Designing a nanobody against an Adlercreutzia response regulator

The target is a response regulator transcription factor from Adlercreutzia, possibly just one domain of the protein. The site is formed mostly by helices, with a few loop residues, and mixes hydrophobic and charged side chains. Nothing here has been measured: all structures and outcomes are computed predictions.

Target sequence: LPVRVPLEARCAALAEPFVLSPREAEILVYLARGFSHTYIAKDLVLSVSTVRTHVRNIYRKLGIGKREELIHLVVEE

Starting nanobody: DVQLQASGGGSVQAGGSLRLSCVASQNVERFYLMGWYRQVPGSQRERVALITRRNIEYAGSVEGRFTISRDNAKNSIYLQMNNLKPEDSAVYYCRAFRGRDYWGQGTQVTVSS

Numbering is sequential along each chain, with no antibody scheme. At the start, the nanobody's Tyr32, Leu33 and Phe97 lie against a hydrophobic patch on the target that includes Leu14 and Phe18, with polar contacts around it. Each design makes replacements in the nanobody and is compared with the parent sequence, meaning the best one so far.

If R98N were adopted, would it be worth keeping for binding purposes? Yes, predicted binding improves greatly. Arg98, in CDR3, forms a salt bridge with the target's Glu77, whereas Asn98 has no lasting contact. Losing a bridge does not explain a gain, but the interface also rearranges: the binder's Arg54 now pairs with the target's Glu69, and Phe97 reaches Pro17 and Phe18. Arg98 may have favored a poorer fit. The parent sequence now includes R98N.

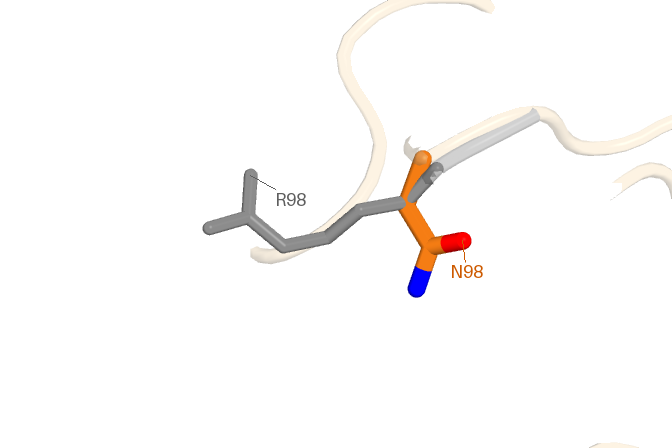
R98N, with the old binder laid onto the new pose, old side chain gray and new orange; target residues, blue in these close-ups, are too distant to appear. Here and below, any dashes link polar atoms that lie close in one sampled model; the description keeps to bonds found in a majority of the models.

Good or bad for binding: L50P/R95L/F97L? Very bad, in the prediction, which finds no reliable binding pose. In the parent sequence, CDR2's Leu50 only grazes the target. In CDR3, Arg95 pairs with the target's Glu16 and rests on Pro17, while Phe97 covers Leu14, Pro17 and Phe18. Leucine offers neither the charge nor the ring, and proline restricts the backbone, so any of the three could be responsible.

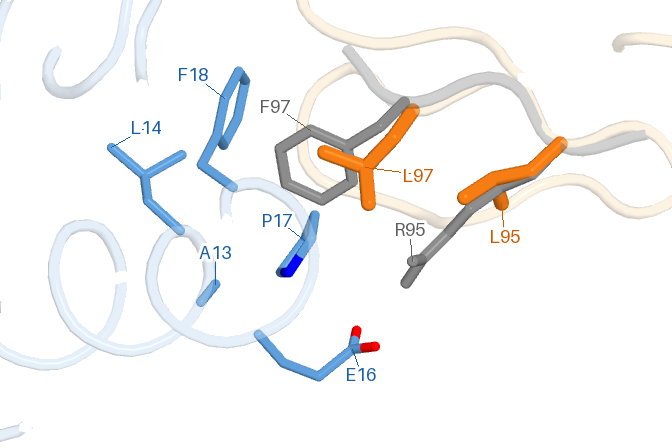
F97L and R95L laid onto the earlier pose, near target Leu14, Glu16, Pro17 and Phe18.

If we make Y32S, do we lose affinity? No, predicted affinity stays about level. Tyr32, in CDR1, hydrogen-bonds to the backbone of the target's His72 and lies against Leu73; the small serine just brushes Phe18 and Leu73. The ring and its hydrogen bond therefore seem dispensable here. With no gain, the parent sequence keeps Tyr32.

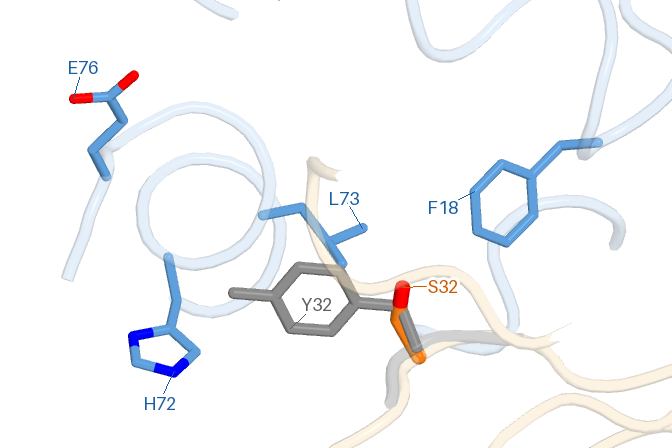
Y32S beside target Phe18, His72 and Leu73.

Would T52S/R54Y/F97V be worth keeping for binding? No, predicted binding declines sharply, with no dependable pose. In CDR2, Thr52 sits against the target's Phe18, and Arg54 runs along Gly63 and Ile64 while pairing with Glu69. The design removes a methyl group, a positive charge and the Phe97 ring at once, and their costs cannot be separated.

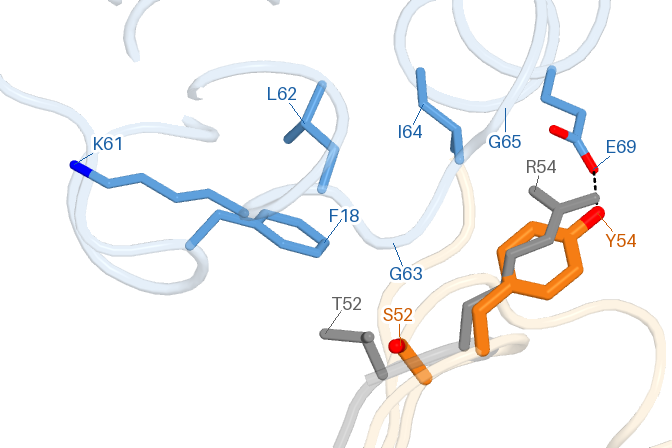
R54Y and T52S near target Phe18, Gly63, Ile64 and Glu69.

Is L33I/R54N/F97I good or bad for binding? Very bad, as modelled: the nanobody cannot be placed with confidence. CDR1's Leu33 contacts the target's Pro17 and Phe18. Isoleucine keeps positions 33 and 97 hydrophobic but branches close to the backbone, which may spoil the fit, and the short, neutral Asn54 cannot form a salt bridge with the target's Glu69.

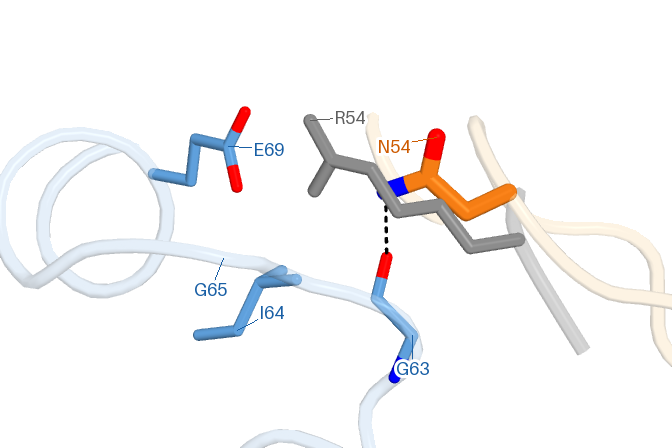
R54N near target Gly63, Ile64 and Glu69.

If we make Y32T/N55Q/F97Y, do we lose affinity? Yes, predicted affinity falls steeply and no clear pose emerges. Position 32 has already tolerated serine, and CDR2's Asn55 only skims the target's Arg60 and Gly63. Suspicion falls on Tyr97, which would bring a hydroxyl to a hydrophobic patch, though this design does not isolate it.

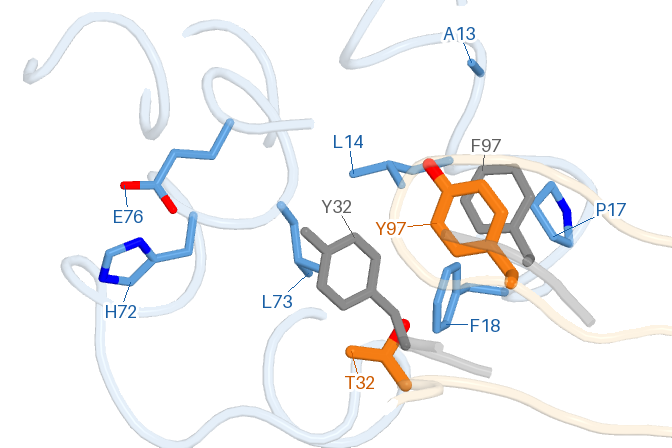
F97Y and Y32T near target Leu14, Pro17, Phe18, His72 and Leu73.

If F97H were adopted, would it be worth keeping? No, predicted binding declines drastically, and this replacement alone leaves no trustworthy pose. Histidine is a flat ring too, but smaller and more polar than phenylalanine. It probably makes a poor partner for the target's nonpolar Leu14, Pro17 and Phe18.

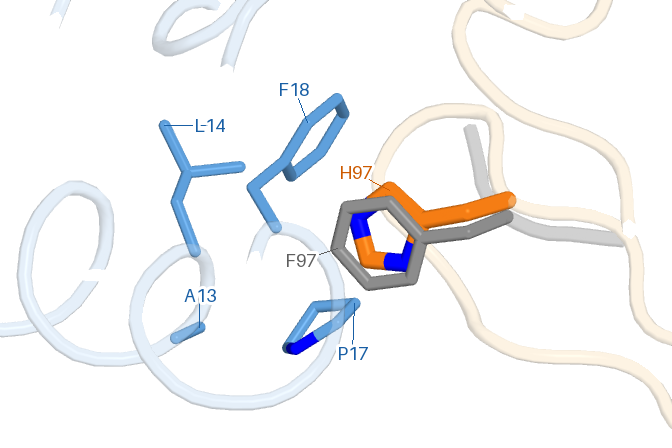
F97H beside target Ala13, Leu14, Pro17 and Phe18.

Good or bad for binding: Y32R/L33W/T52I? Very bad, with no convincing pose predicted. The design puts a charge where Tyr32 meets the target's Leu73 and enlarges two binder residues that sit against its Phe18. Crowding by the bulky tryptophan is plausible, but remains a guess with three replacements together.

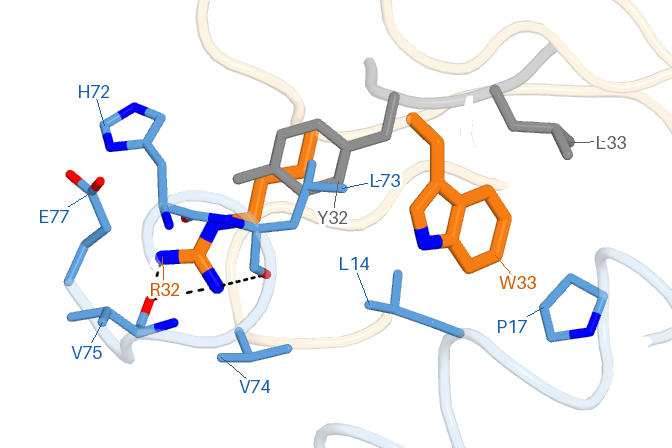
Y32R and L33W near target Leu14, Pro17, His72 and Leu73.

Does F97L on its own cost affinity? Yes, predicted affinity drops heavily, and the pose becomes uncertain. Leucine is hydrophobic but lacks the broad face that Phe97 lays across the target's Leu14, Pro17 and Phe18. Taken with histidine, this suggests the position needs both a ring and a nonpolar character. It could also account for the earlier L50P/R95L/F97L result.

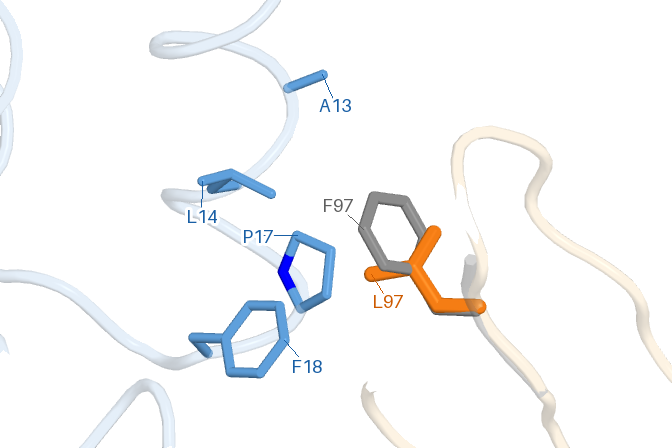
F97L laid onto the earlier pose, beside target Leu14, Pro17 and Phe18.

Would adopting L50M/R53P/N55Y be worthwhile for binding? No, computed binding declines a great deal. Within CDR2, Met50 stays marginal, Pro53 loses Arg53's faint contact with the target's Gly63, and Tyr55 settles against Lys61 and Gly63, hydrogen-bonding to the Lys61 backbone. However, the binder's Thr52 leaves Phe18 and its Glu57 loses a salt bridge to Arg60. The new contacts seem to come at the expense of the loop's overall fit.

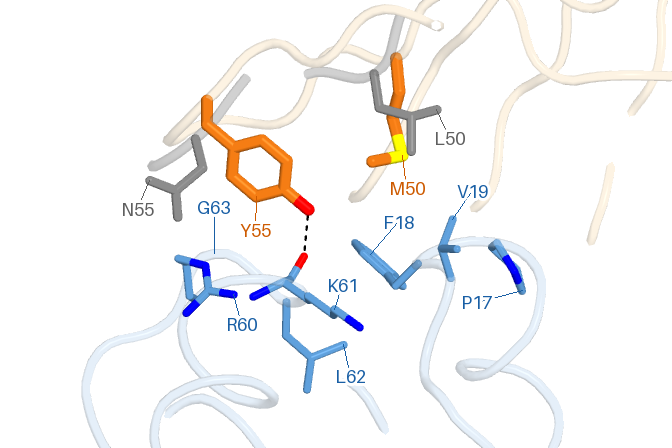
N55Y and L50M near target Pro17, Val19, Lys61 and Gly63.

Good or bad for binding: Y32D/N55V/R95Y? Very bad, according to the model, which settles on no firm pose. Tyr95 cannot replace Arg95's salt bridge with the target's Glu16, Asp32 puts a negative charge by its Leu73, and Val55 removes a polar group near its Arg60. The share of each is unknown.

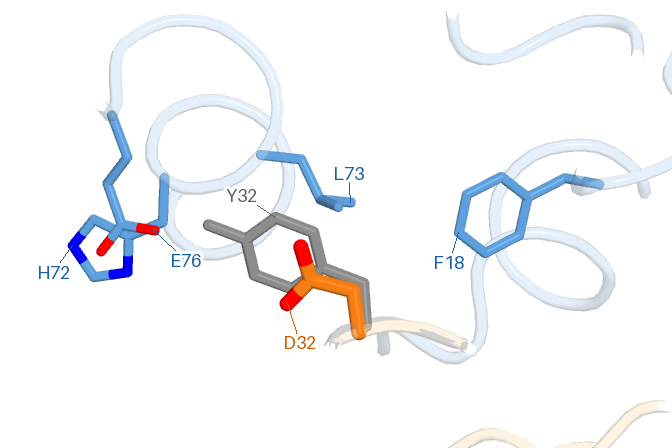
Y32D laid onto the earlier pose, near target Phe18, His72, Leu73 and Glu76.

If we make L33Q/T52N/R54K, do we lose affinity? Yes, expected affinity falls sharply, without a credible pose. Glutamine and asparagine bring polar amides to the two positions resting on the target's Phe18. Lysine keeps Arg54's charge but has less reach, and this combination cannot show whether it would suffice alone.

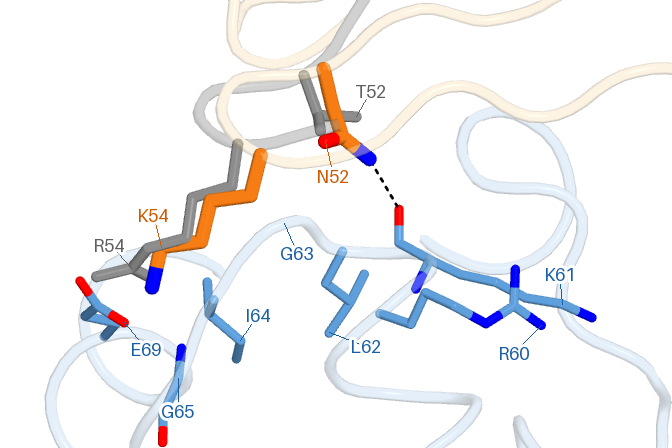
R54K and T52N near target Leu62, Gly63, Ile64 and Glu69.

If R54H were adopted, would it be worth keeping for binding? No, predicted binding is much weaker. His54 still lies against the target's Gly63 and Ile64, but the salt bridge to Glu69 disappears. Histidine is shorter than arginine and mostly uncharged, so contact with the loop apparently cannot stand in for the ion pair.

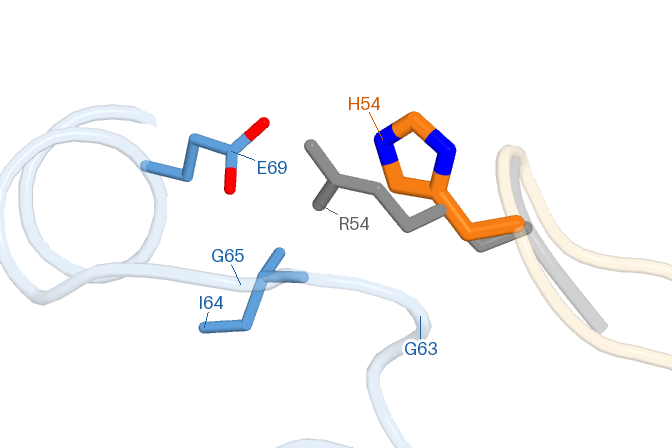
R54H beside target Gly63, Ile64 and Glu69.

Is R54T good or bad for binding? Very bad, by prediction. Thr54 keeps only the contact with the target's Gly63, losing Ile64 and Glu69, and the binder's Tyr32 loses its hydrogen bond to His72. Both single replacements at position 54 break the same salt bridge, which points to a need for a long, positive side chain.

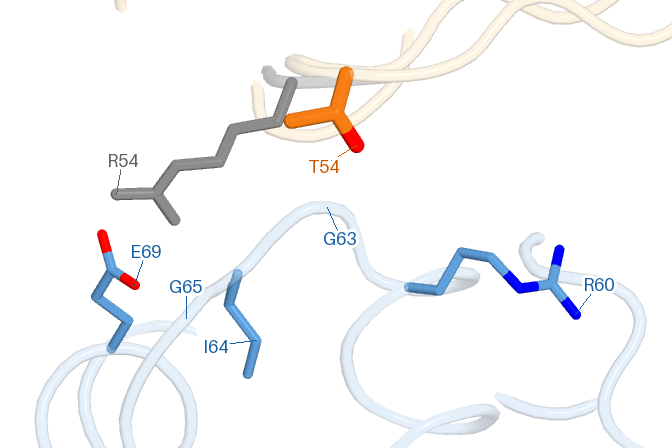
R54T near target Gly63, Ile64 and Glu69.

If we make G99Y, do we lose affinity? No, we gain predicted affinity. Gly99, in CDR3, has no stable contact in the parent sequence. Tyr99 lies against the target's Arg10, Ala13 and Leu14 and hydrogen-bonds to the backbones of Arg10 and Leu73. This added contact appears to outweigh the loss of Tyr32's hydrogen bond to the target's His72. G99Y joins the parent sequence.

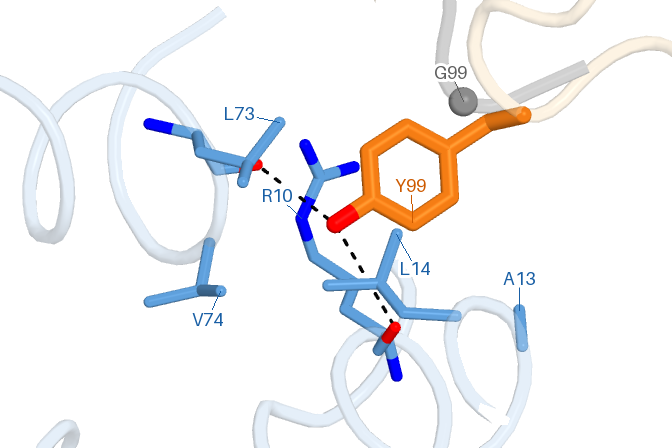
G99Y among target Arg10, Ala13, Leu14 and Leu73.

Would V28I/R30S/D101S be worth keeping for binding? Yes, modelled binding improves. Positions 28 and 30, in CDR1, make no persistent contact before or after. CDR3's Asp101 sits near the target's like-charged Glu16, so neutral serine may relieve a repulsion, and the binder's Tyr99 now also rests on Leu73. No single replacement can be credited, and all three enter the parent sequence.

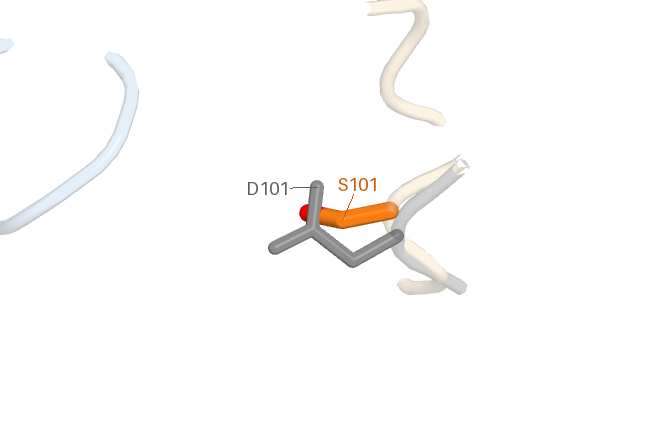
D101S, with no target residue near enough to be drawn.

Good or bad for binding: Y32D alone? Bad, in the prediction. Asp32 still touches the target's Leu73, but the binder's Tyr99 shifts toward Glu76, losing Ala13, Leu14 and its hydrogen bond to Leu73. Since serine was tolerated in an earlier parent sequence, the trouble may be the negative charge more than the smaller size.

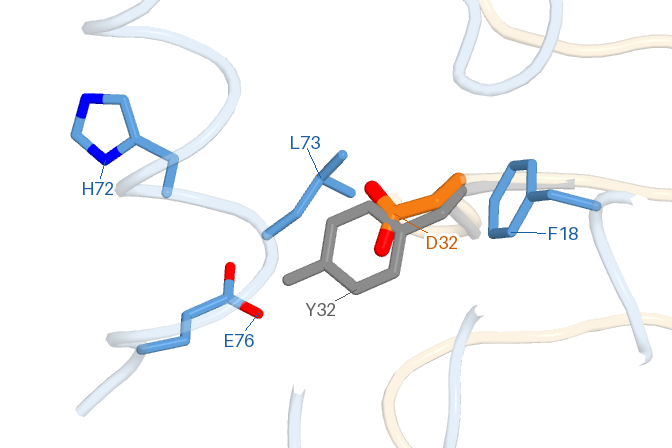
Y32D near target Phe18, His72, Leu73 and Glu76.

If we make Y99I, do we lose affinity? Yes, predicted affinity falls a long way. Ile99 merely grazes the target's Arg10, giving up both of tyrosine's hydrogen bonds and its contacts with Ala13, Leu14 and Leu73. Isoleucine probably lacks the reach and polar tip for this spot, and its branching may suit the loop less well than glycine did.

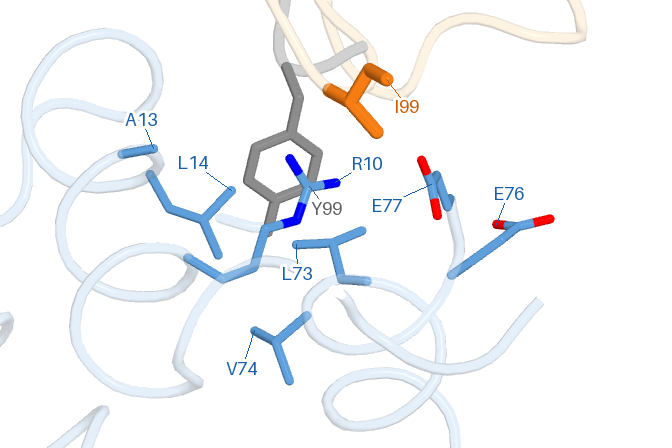
Y99I near target Arg10, Ala13, Leu14 and Leu73.

If R95Y were adopted alone, would it be worth keeping? No, predicted binding declines severely and no reliable pose remains. Arg95 pairs with the target's Glu16 and lies on Pro17. Tyrosine might cover a proline, but it has no positive charge, and its rigid ring may not fit.

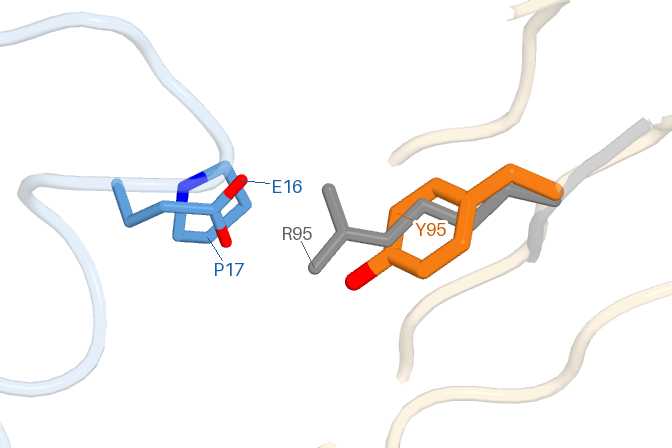
R95Y laid onto the earlier pose, beside target Glu16 and Pro17.

The best design overall carries V28I/R30S/R98N/G99Y/D101S. It is predicted to bind far better than the starting nanobody, with a confidently modelled interface.

Final nanobody: DVQLQASGGGSVQAGGSLRLSCVASQNIESFYLMGWYRQVPGSQRERVALITRRNIEYAGSVEGRFTISRDNAKNSIYLQMNNLKPEDSAVYYCRAFNYRSYWGQGTQVTVSS

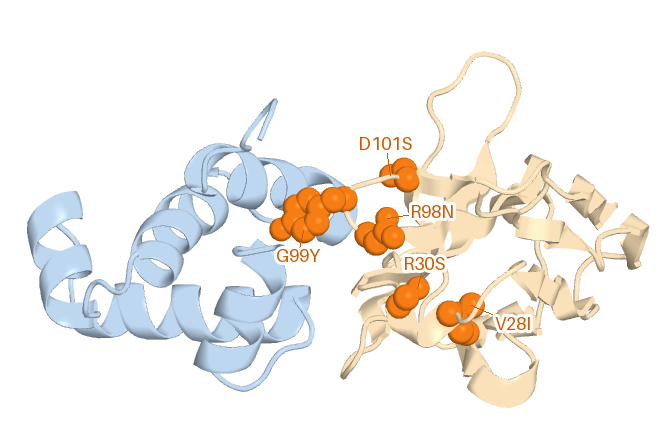
The whole final complex, target pale blue and binder pale orange, with side chains that differ from the start as orange spheres.

For this target, the predictions favor a hydrophobic center flanked by salt bridges. The binder should have phenylalanine at 97, over the target's Leu14, Pro17 and Phe18, and tyrosine at 99, between Arg10 and Leu73. Arginines at binder positions 54 and 95 pair with the target's Glu69 and Glu16. The binder's Leu33 and Thr52 also cover Phe18, and Asn55 and Glu57 engage Arg60, though none of these four is tested alone.

The predictions argue against smaller or more polar side chains at binder position 97, neutral replacements at 54 or 95, isoleucine at 99 and aspartate at 32, where serine is tolerated. They prefer asparagine to arginine at 98, despite the lost salt bridge, and more tentatively a neutral residue at 101, near the target's Glu16.